Substitutions in a minibinder against a bacterial ester cyclase

The binder covered a surface of the bacterial ester cyclase made up of two loops and neighbouring helices. One loop was rich in proline and glycine and carried an exposed glutamate. The other set a pair of glycines between a phenylalanine and an isoleucine, close to a methionine-rich stretch near the C-terminus.

Target sequence: MSSKKIVVQRAVMEIFNKKNLAAIDDFISENIVDHSAPEGLPAGIEGYRMKVTAFVEAFPDLNISYSHQIAEGDMVAGRFTLTGTHKGDFGGIAATGKKISVTGHDQLRVKEEKIAEHWVEMDMLGMMQQLGVIATA

Starting binder, 78 residues: ERITAKEFLDLVFRYAPKDSPFVREILRAIYEQAGGDEEKLRKALLSFMIFFGPEVFPADRPEFRELYEAFRRFLRQR

The two are predicted to dock like this:
């Protein structure tokens, strides 16, 4: 159903692109399983909120847009482009003022109009090169 | 039990790959940029673990169990 893709697109728009962190309660299941979070981070929506907050603080103009999305059953998978300007701490790297544009892929399970499971992989090498932390080839 | 941000940093350094100067460089910069400010160090280390931890320290490897137990203690001391 195309509605699950729309849930994901709206969640990204509100939470990440608009930085409306209150919308986390509207789009994210309390018991979300985030497979890309570090072990030990609080389970569920609390750990998710910590990750989003860190990300938005690092890139206040963060923007995520999907180029491709597919859905089957309750799963949505997508290819996105993430852009932003590095104006806060990211991964322990102090603000560089540099712009990034990298791609990534996510998988999300949508239940009852909320994201219940989350996987993400992102071009971290490309990001580090754009931030000037790693030399370009 | 409690763990200071500096103690947690030292533990993260101990587990960081010896042949990965990138990771060690980030950890060194985290320490230097904090300038003795405990809260700055905590915030930077949290961000490091959030964005680099899963890839650098795969949780399915038993050698990282001590690190992640310390991370849980570190988080409780906000």

All structures and effects described here were computed from models of the interface, and none was measured. Each variant was built on, and compared with, the best design up to that point, called the reference.

In the starting complex, binder helix 3 lay across the target's M50–F55 helix and D89–I93 loop. Helix 2 also met that loop, and the binder's F22 rested near the target's C-terminus. Helix 4 and the loop before it covered target residues P38–L41.

1. F22L with A59L was predicted to bind worse. In the binder's first loop, F22 had packed against target M128, V133 and I134, whereas leucine reached only I134. In a later loop, residue 59 moved from target E39 to P38, which the binder's Y68 now also touched. Reduced hydrophobic coverage or the bulkier residue at 59 could have been responsible, and the starting design remained the reference.

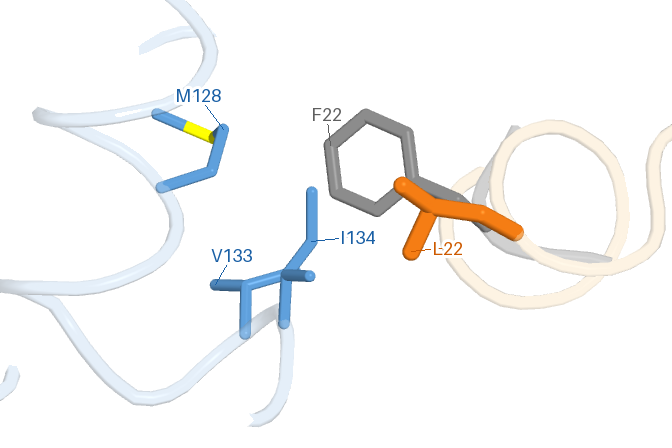
F22L beside target M128, V133 and I134, with the old side chain in gray, the new one in orange and target residues in blue. These views use one predicted model apiece and draw its polar contacts as dashes; the discussion ignores those that don't recur across predictions.

2. Together, F51I, Y68G and F74L were expected to help. On binder helix 3, isoleucine retained the phenylalanine's packing against target F55, F90 and G91, though not A54. On helix 4, glycine left little of the tyrosine's contact with target E39, and residue 74 had no consistent contact before or after. The binder's P54 gained target A37 and its L75 gained P42 and M50, while its L46–M50 and F71–P38 contacts and R72–E39 salt bridge disappeared. The pattern suggested that smaller side chains let the binder settle differently, although no single substitution could be credited. All three were carried forward.

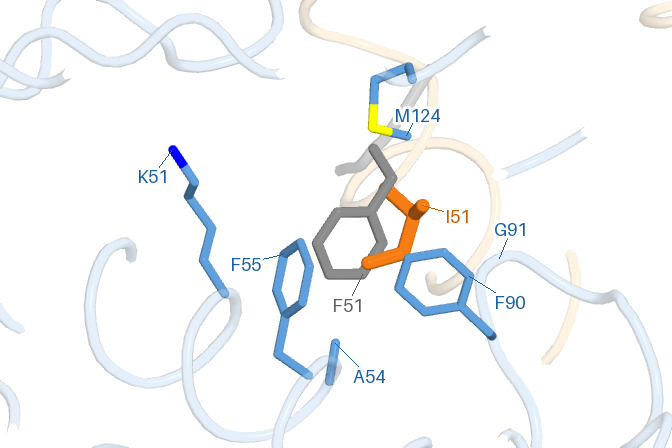
F51I among target K51, A54, F55, F90, G91 and M124.

3. Combining I26V, E55Q and A59I left predicted binding about the same. Valine on binder helix 2 still packed against target I93, and residue 55 on helix 3 only grazed M124, charged or not. Residue 59 exchanged faint contacts with target A37–E39 for packing on H35. Elsewhere, binder P21 and E25 gained I134, F22 traded M128 for M124, and F52 lost I93. These shifts may have balanced out, and the reference was unchanged.

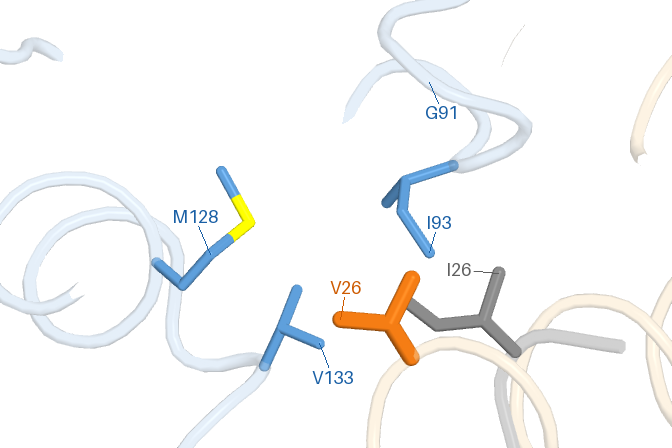
I26V near target G91, I93, M128 and V133.

4. The variant carrying F52P and F71Y was predicted to bind far worse. Binder F52 had joined target G91 and I93 to M124 and M128, and F71 on helix 4 had lain against G40 and L41. The variant could not be placed reliably, so its contacts were unknown. Proline would remove a large hydrophobic surface and a backbone NH from helix 3, making it the likelier cause on chemical grounds. Neither substitution was kept.

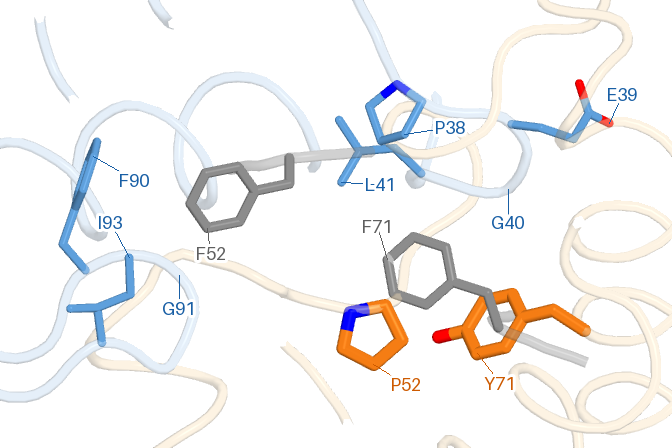
F52P and F71Y, with the variant laid onto the earlier design's pose, near target P38–L41, F90, G91 and I93.

5. I26R, F52T and F57R were together expected to hurt. Binder residue 26 gave up packing on target I93 for a hydrogen bond to the G91 backbone, and threonine at 52 kept just a faint contact with M128. Loop residue 57 exchanged a backbone hydrogen bond with target E39 for a salt bridge to E121. Binder P54 left A37 and P38 and bonded to the E39 backbone, while E55 met S36. The new polar contacts apparently did not repay the lost hydrophobic packing, and the variant was set aside.

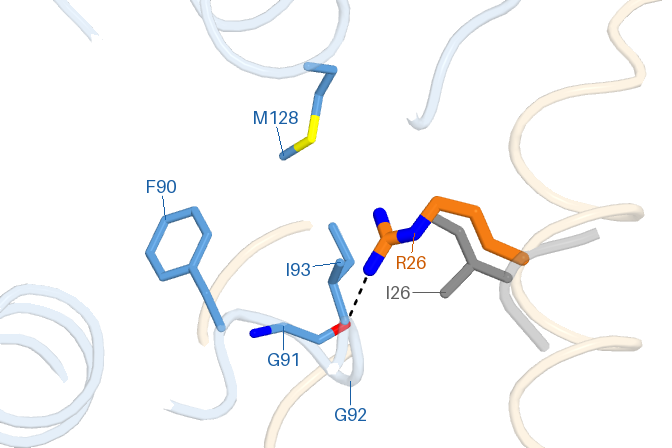
I26R beside target F90, G91, G92, I93 and M128.

6. On its own, I26F was predicted to weaken binding. The ring kept target I93 and added M128 and V133. Binder Q33 gained I93 and a hydrogen bond to the A94 backbone, and A44 gained G92, but F52 lost I93. That loss had also occurred without penalty in variant 3, so the contacts offered no clear explanation. The ring may have been too bulky for this space, and isoleucine was retained.

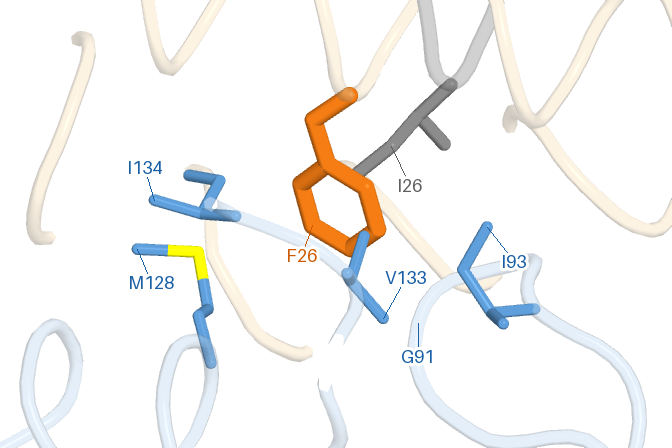
I26F among target G91, I93, M128, V133 and I134.

7. F22A with F71Y was expected to make little difference. Of the target residues covered by binder F22, alanine kept I134 and lost M128 and V133. Tyrosine at 71 stayed on target G40 but left L41. The reference stood, but the result suggested that the ring at 22 was dispensable here, which cautioned against blaming F22L for variant 1. It also pointed towards F52P as the main problem in variant 4.

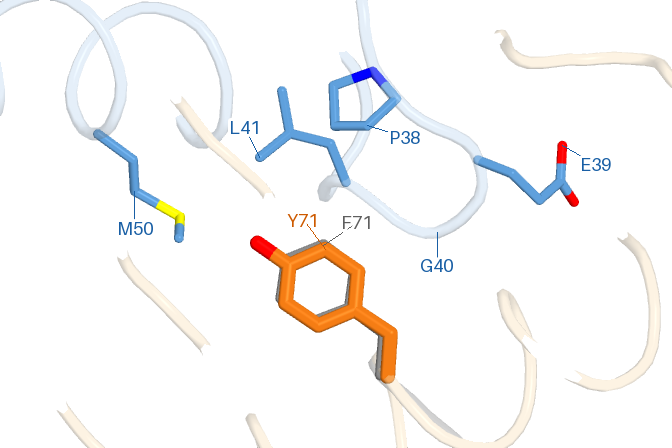
F71Y near target P38, E39, G40, L41 and M50.

8. Predicted binding was far worse with Q33I, I51G and E55R, which were not adopted. No dependable model of the complex emerged. In the reference, binder Q33 on helix 2 and E55 had only brushed target G92 and M124, respectively, whereas I51 packed against F55, F90 and G91. Glycine would empty that hydrophobic site and could loosen helix 3, a plausible cause that this combination did not isolate.

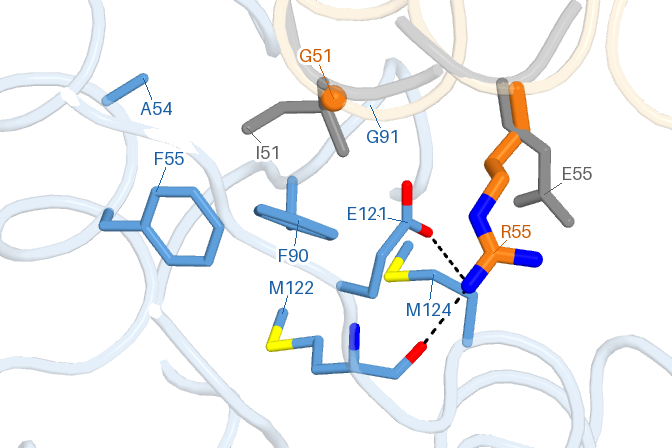
I51G and E55R with target A54, F55, F90, G91, E121, M122 and M124.

9. The single substitution S47I was expected to hurt severely. Serine on binder helix 3 had formed hydrogen bonds to target D89 and the backbone of G91 and G92. Isoleucine packed on F90 and G91 but made none of those bonds, and the return of the salt bridge between binder R72 and target E39 did not compensate. Glycines leave their backbone accessible, so a small hydroxyl group probably suited this loop much better than a branched hydrocarbon. Serine stayed.

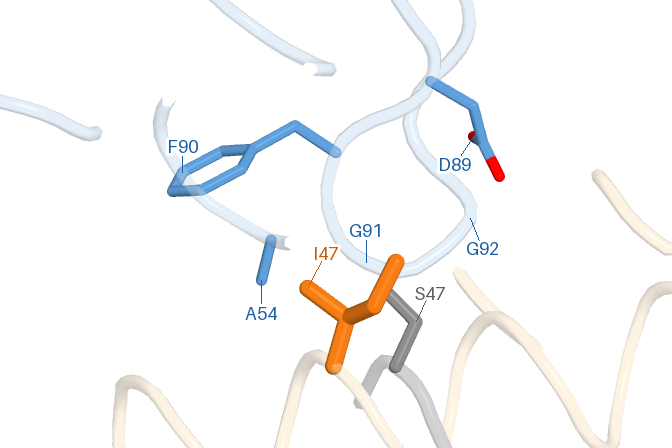
S47I beside target A54, D89, F90, G91 and G92.

10. A variant combining I26M, I51K and F52Y was predicted to bind far worse and was discarded. Its position on the target was too uncertain to assign contacts. The original binder residues had together covered target F55, F90, G91, I93, M124 and M128. Lysine would bring a charge, and tyrosine a hydroxyl, to this largely nonpolar patch. Either could be costly to bury, and a contribution from methionine could not be excluded.

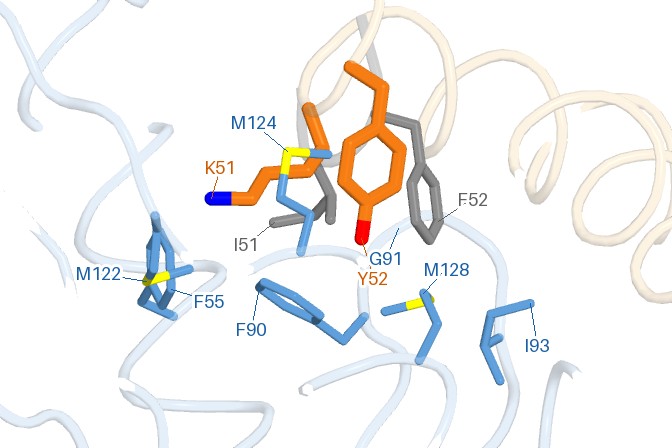
I51K and F52Y with target F55, F90, G91, I93, M122, M124 and M128.

11. P54A alone was predicted to bind better. Proline on binder helix 3 had packed against target S36, A37 and P38, and alanine kept A37 and P38. Since no contact was added, the benefit may have come from the backbone: alanine restores an NH group and favours helical geometry while remaining small enough to sit against the target loop. This variant became the reference.

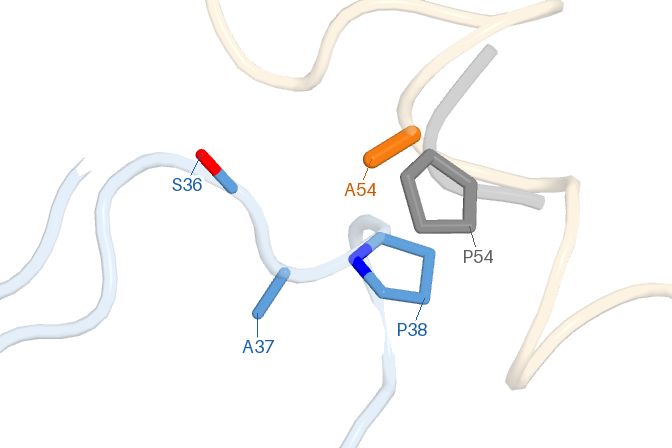
P54A against target S36, A37 and P38.

12. The pair G68Y and L75H, both on binder helix 4, was expected to hurt. The restored tyrosine packed on target E39, which glycine had hardly reached. Histidine kept the leucine's contact with P42 and bonded to the G40 backbone, but lost M50. Binder I51 also lost a contact with target A54 seen in the current reference. Either renewed bulk at 68 or poorer hydrophobic packing at 75 could explain the result, and neither was carried forward.

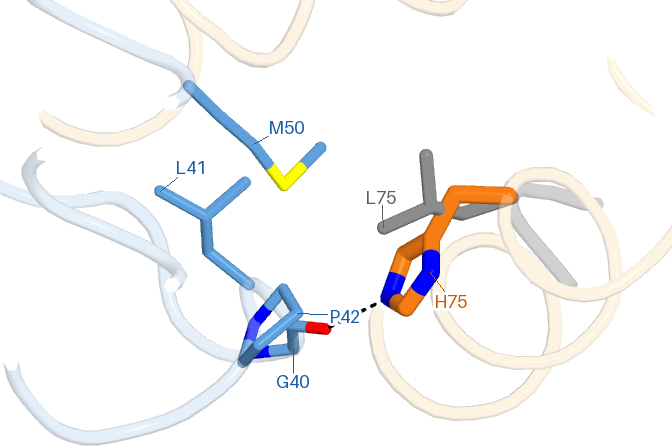
L75H near target G40, L41, P42 and M50.

13. With A29I and L67V, the binder was predicted to bind better. Residue 29 on helix 2 went from no consistent contact to lightly touching target V133, and residue 67 on helix 4 had no lasting contact in either form. The clearer gains lay elsewhere: binder Q33 hydrogen-bonded to the target G92 backbone, I50 packed on M50, and F57 formed a backbone hydrogen bond with E39. The effect was therefore probably indirect, perhaps through the packing of the binder's helices. Both substitutions entered the reference.

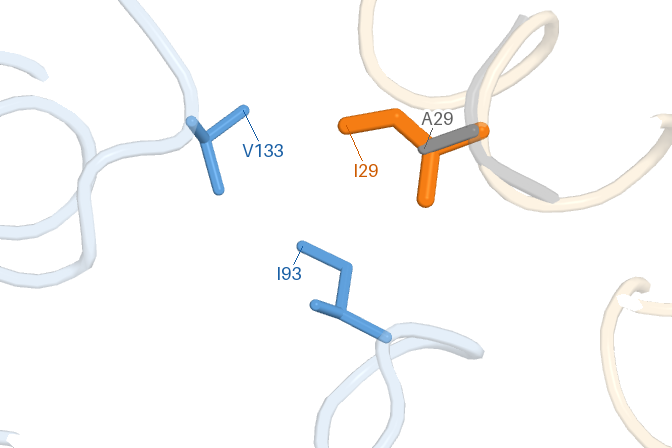
A29I near target I93 and V133.

14. F22M produced no appreciable change in predicted binding. Binder F22 by now packed on target M124, L125, M128 and I134, and methionine kept all but M124. Contact with target I93 passed from binder F52 to I29. A flexible hydrophobic side chain seemed an adequate substitute for the ring, but offered no advantage and was not kept.

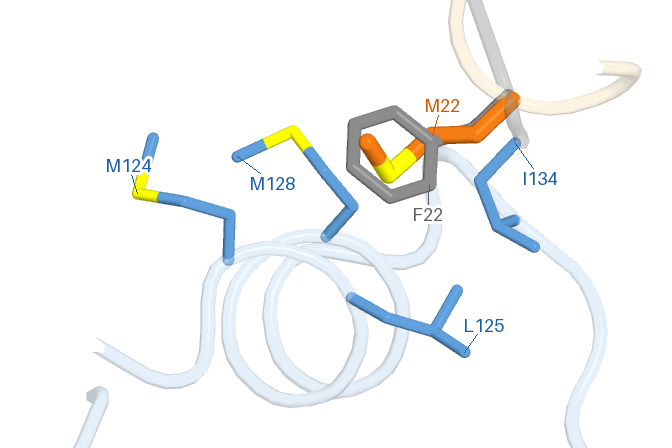
F22M against target M124, L125, M128 and I134.

15. E25Q was expected to be roughly neutral. Glutamate on binder helix 2 had packed against target V133 and I134, while glutamine retained only V133. Binder F22 lost M124, F52 lost I93, and F57 lost its backbone bond to E39. The charge presumably mattered little beside these nonpolar target residues, though the contacts did not show why the losses were tolerated. The reference was retained.

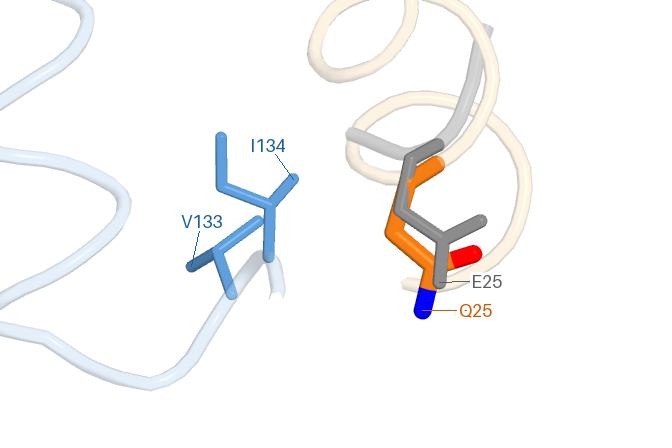
E25Q beside target V133 and I134.

16. Pairing F22M with R65K was predicted to bind about as well as the reference, which it did not replace. Methionine again covered target L125, M128 and I134 without M124, and I93 again passed from binder F52 to I29. On helix 4, lysine preserved both the charge of arginine and its marginal contact with target E39, consistent with a peripheral role.

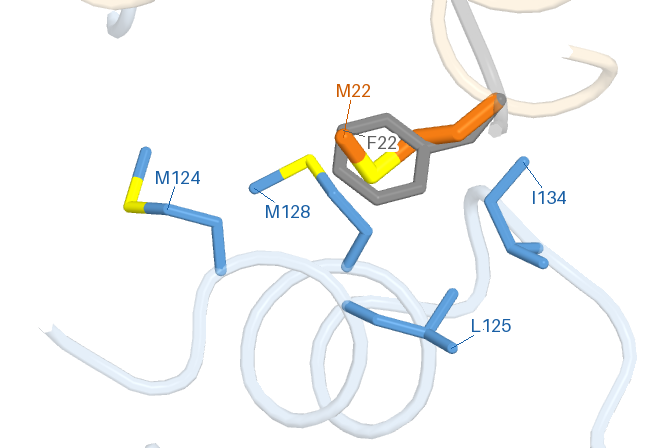
F22M with target M124, L125, M128 and I134.

The best design overall was variant 13, which carried A29I, F51I, P54A, L67V, Y68G and F74L. Its interface was modelled with confidence, and it was predicted to bind far better than the starting design.

Final binder: ERITAKEFLDLVFRYAPKDSPFVREILRIIYEQAGGDEEKLRKALLSFMIIFGAEVFPADRPEFREVGEAFRRLLRQR

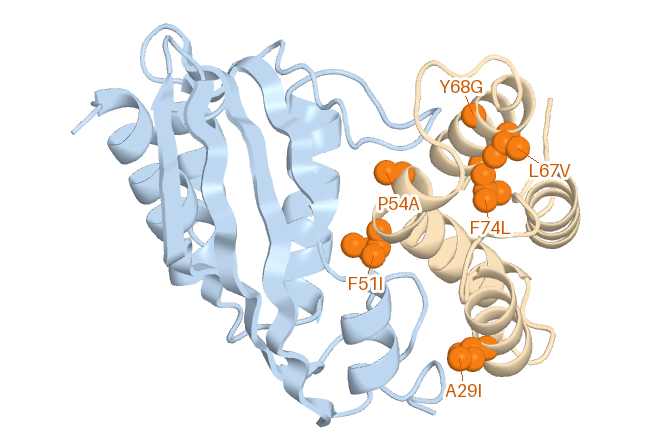
The whole final complex, with the target in pale blue, the binder in pale orange and side chains that differ from the start as orange spheres.

Overall, the predictions favoured an interface centred on binder helix 3. Position 47 called for a small hydrogen-bonding side chain, serine, against target D89 and the G91–G92 backbone. Isoleucine at 51 and phenylalanine at 52 covered the hydrophobic patch around target F55, F90, I93, M124 and M128, and alanine was preferred to proline at 54, beside target S36–P38. On the flanks, the models favoured a modest aliphatic residue at binder position 26 against target I93. The best design also placed leucine 75 on target P42 and M50, with hydrogen bonds from Q33 to the G92 and A94 backbone and from its 57–60 loop to A37 and E39. Binder positions 22 and 25 appeared tolerant, while the gains involving 29, 67, 68 and 74 were established only in combination. The clearest changes to avoid were isoleucine at 47 and phenylalanine at 26. Glycine or lysine at 51, and proline or hydroxyl-bearing residues at 52, were also disfavoured, although each was tested only alongside other substitutions.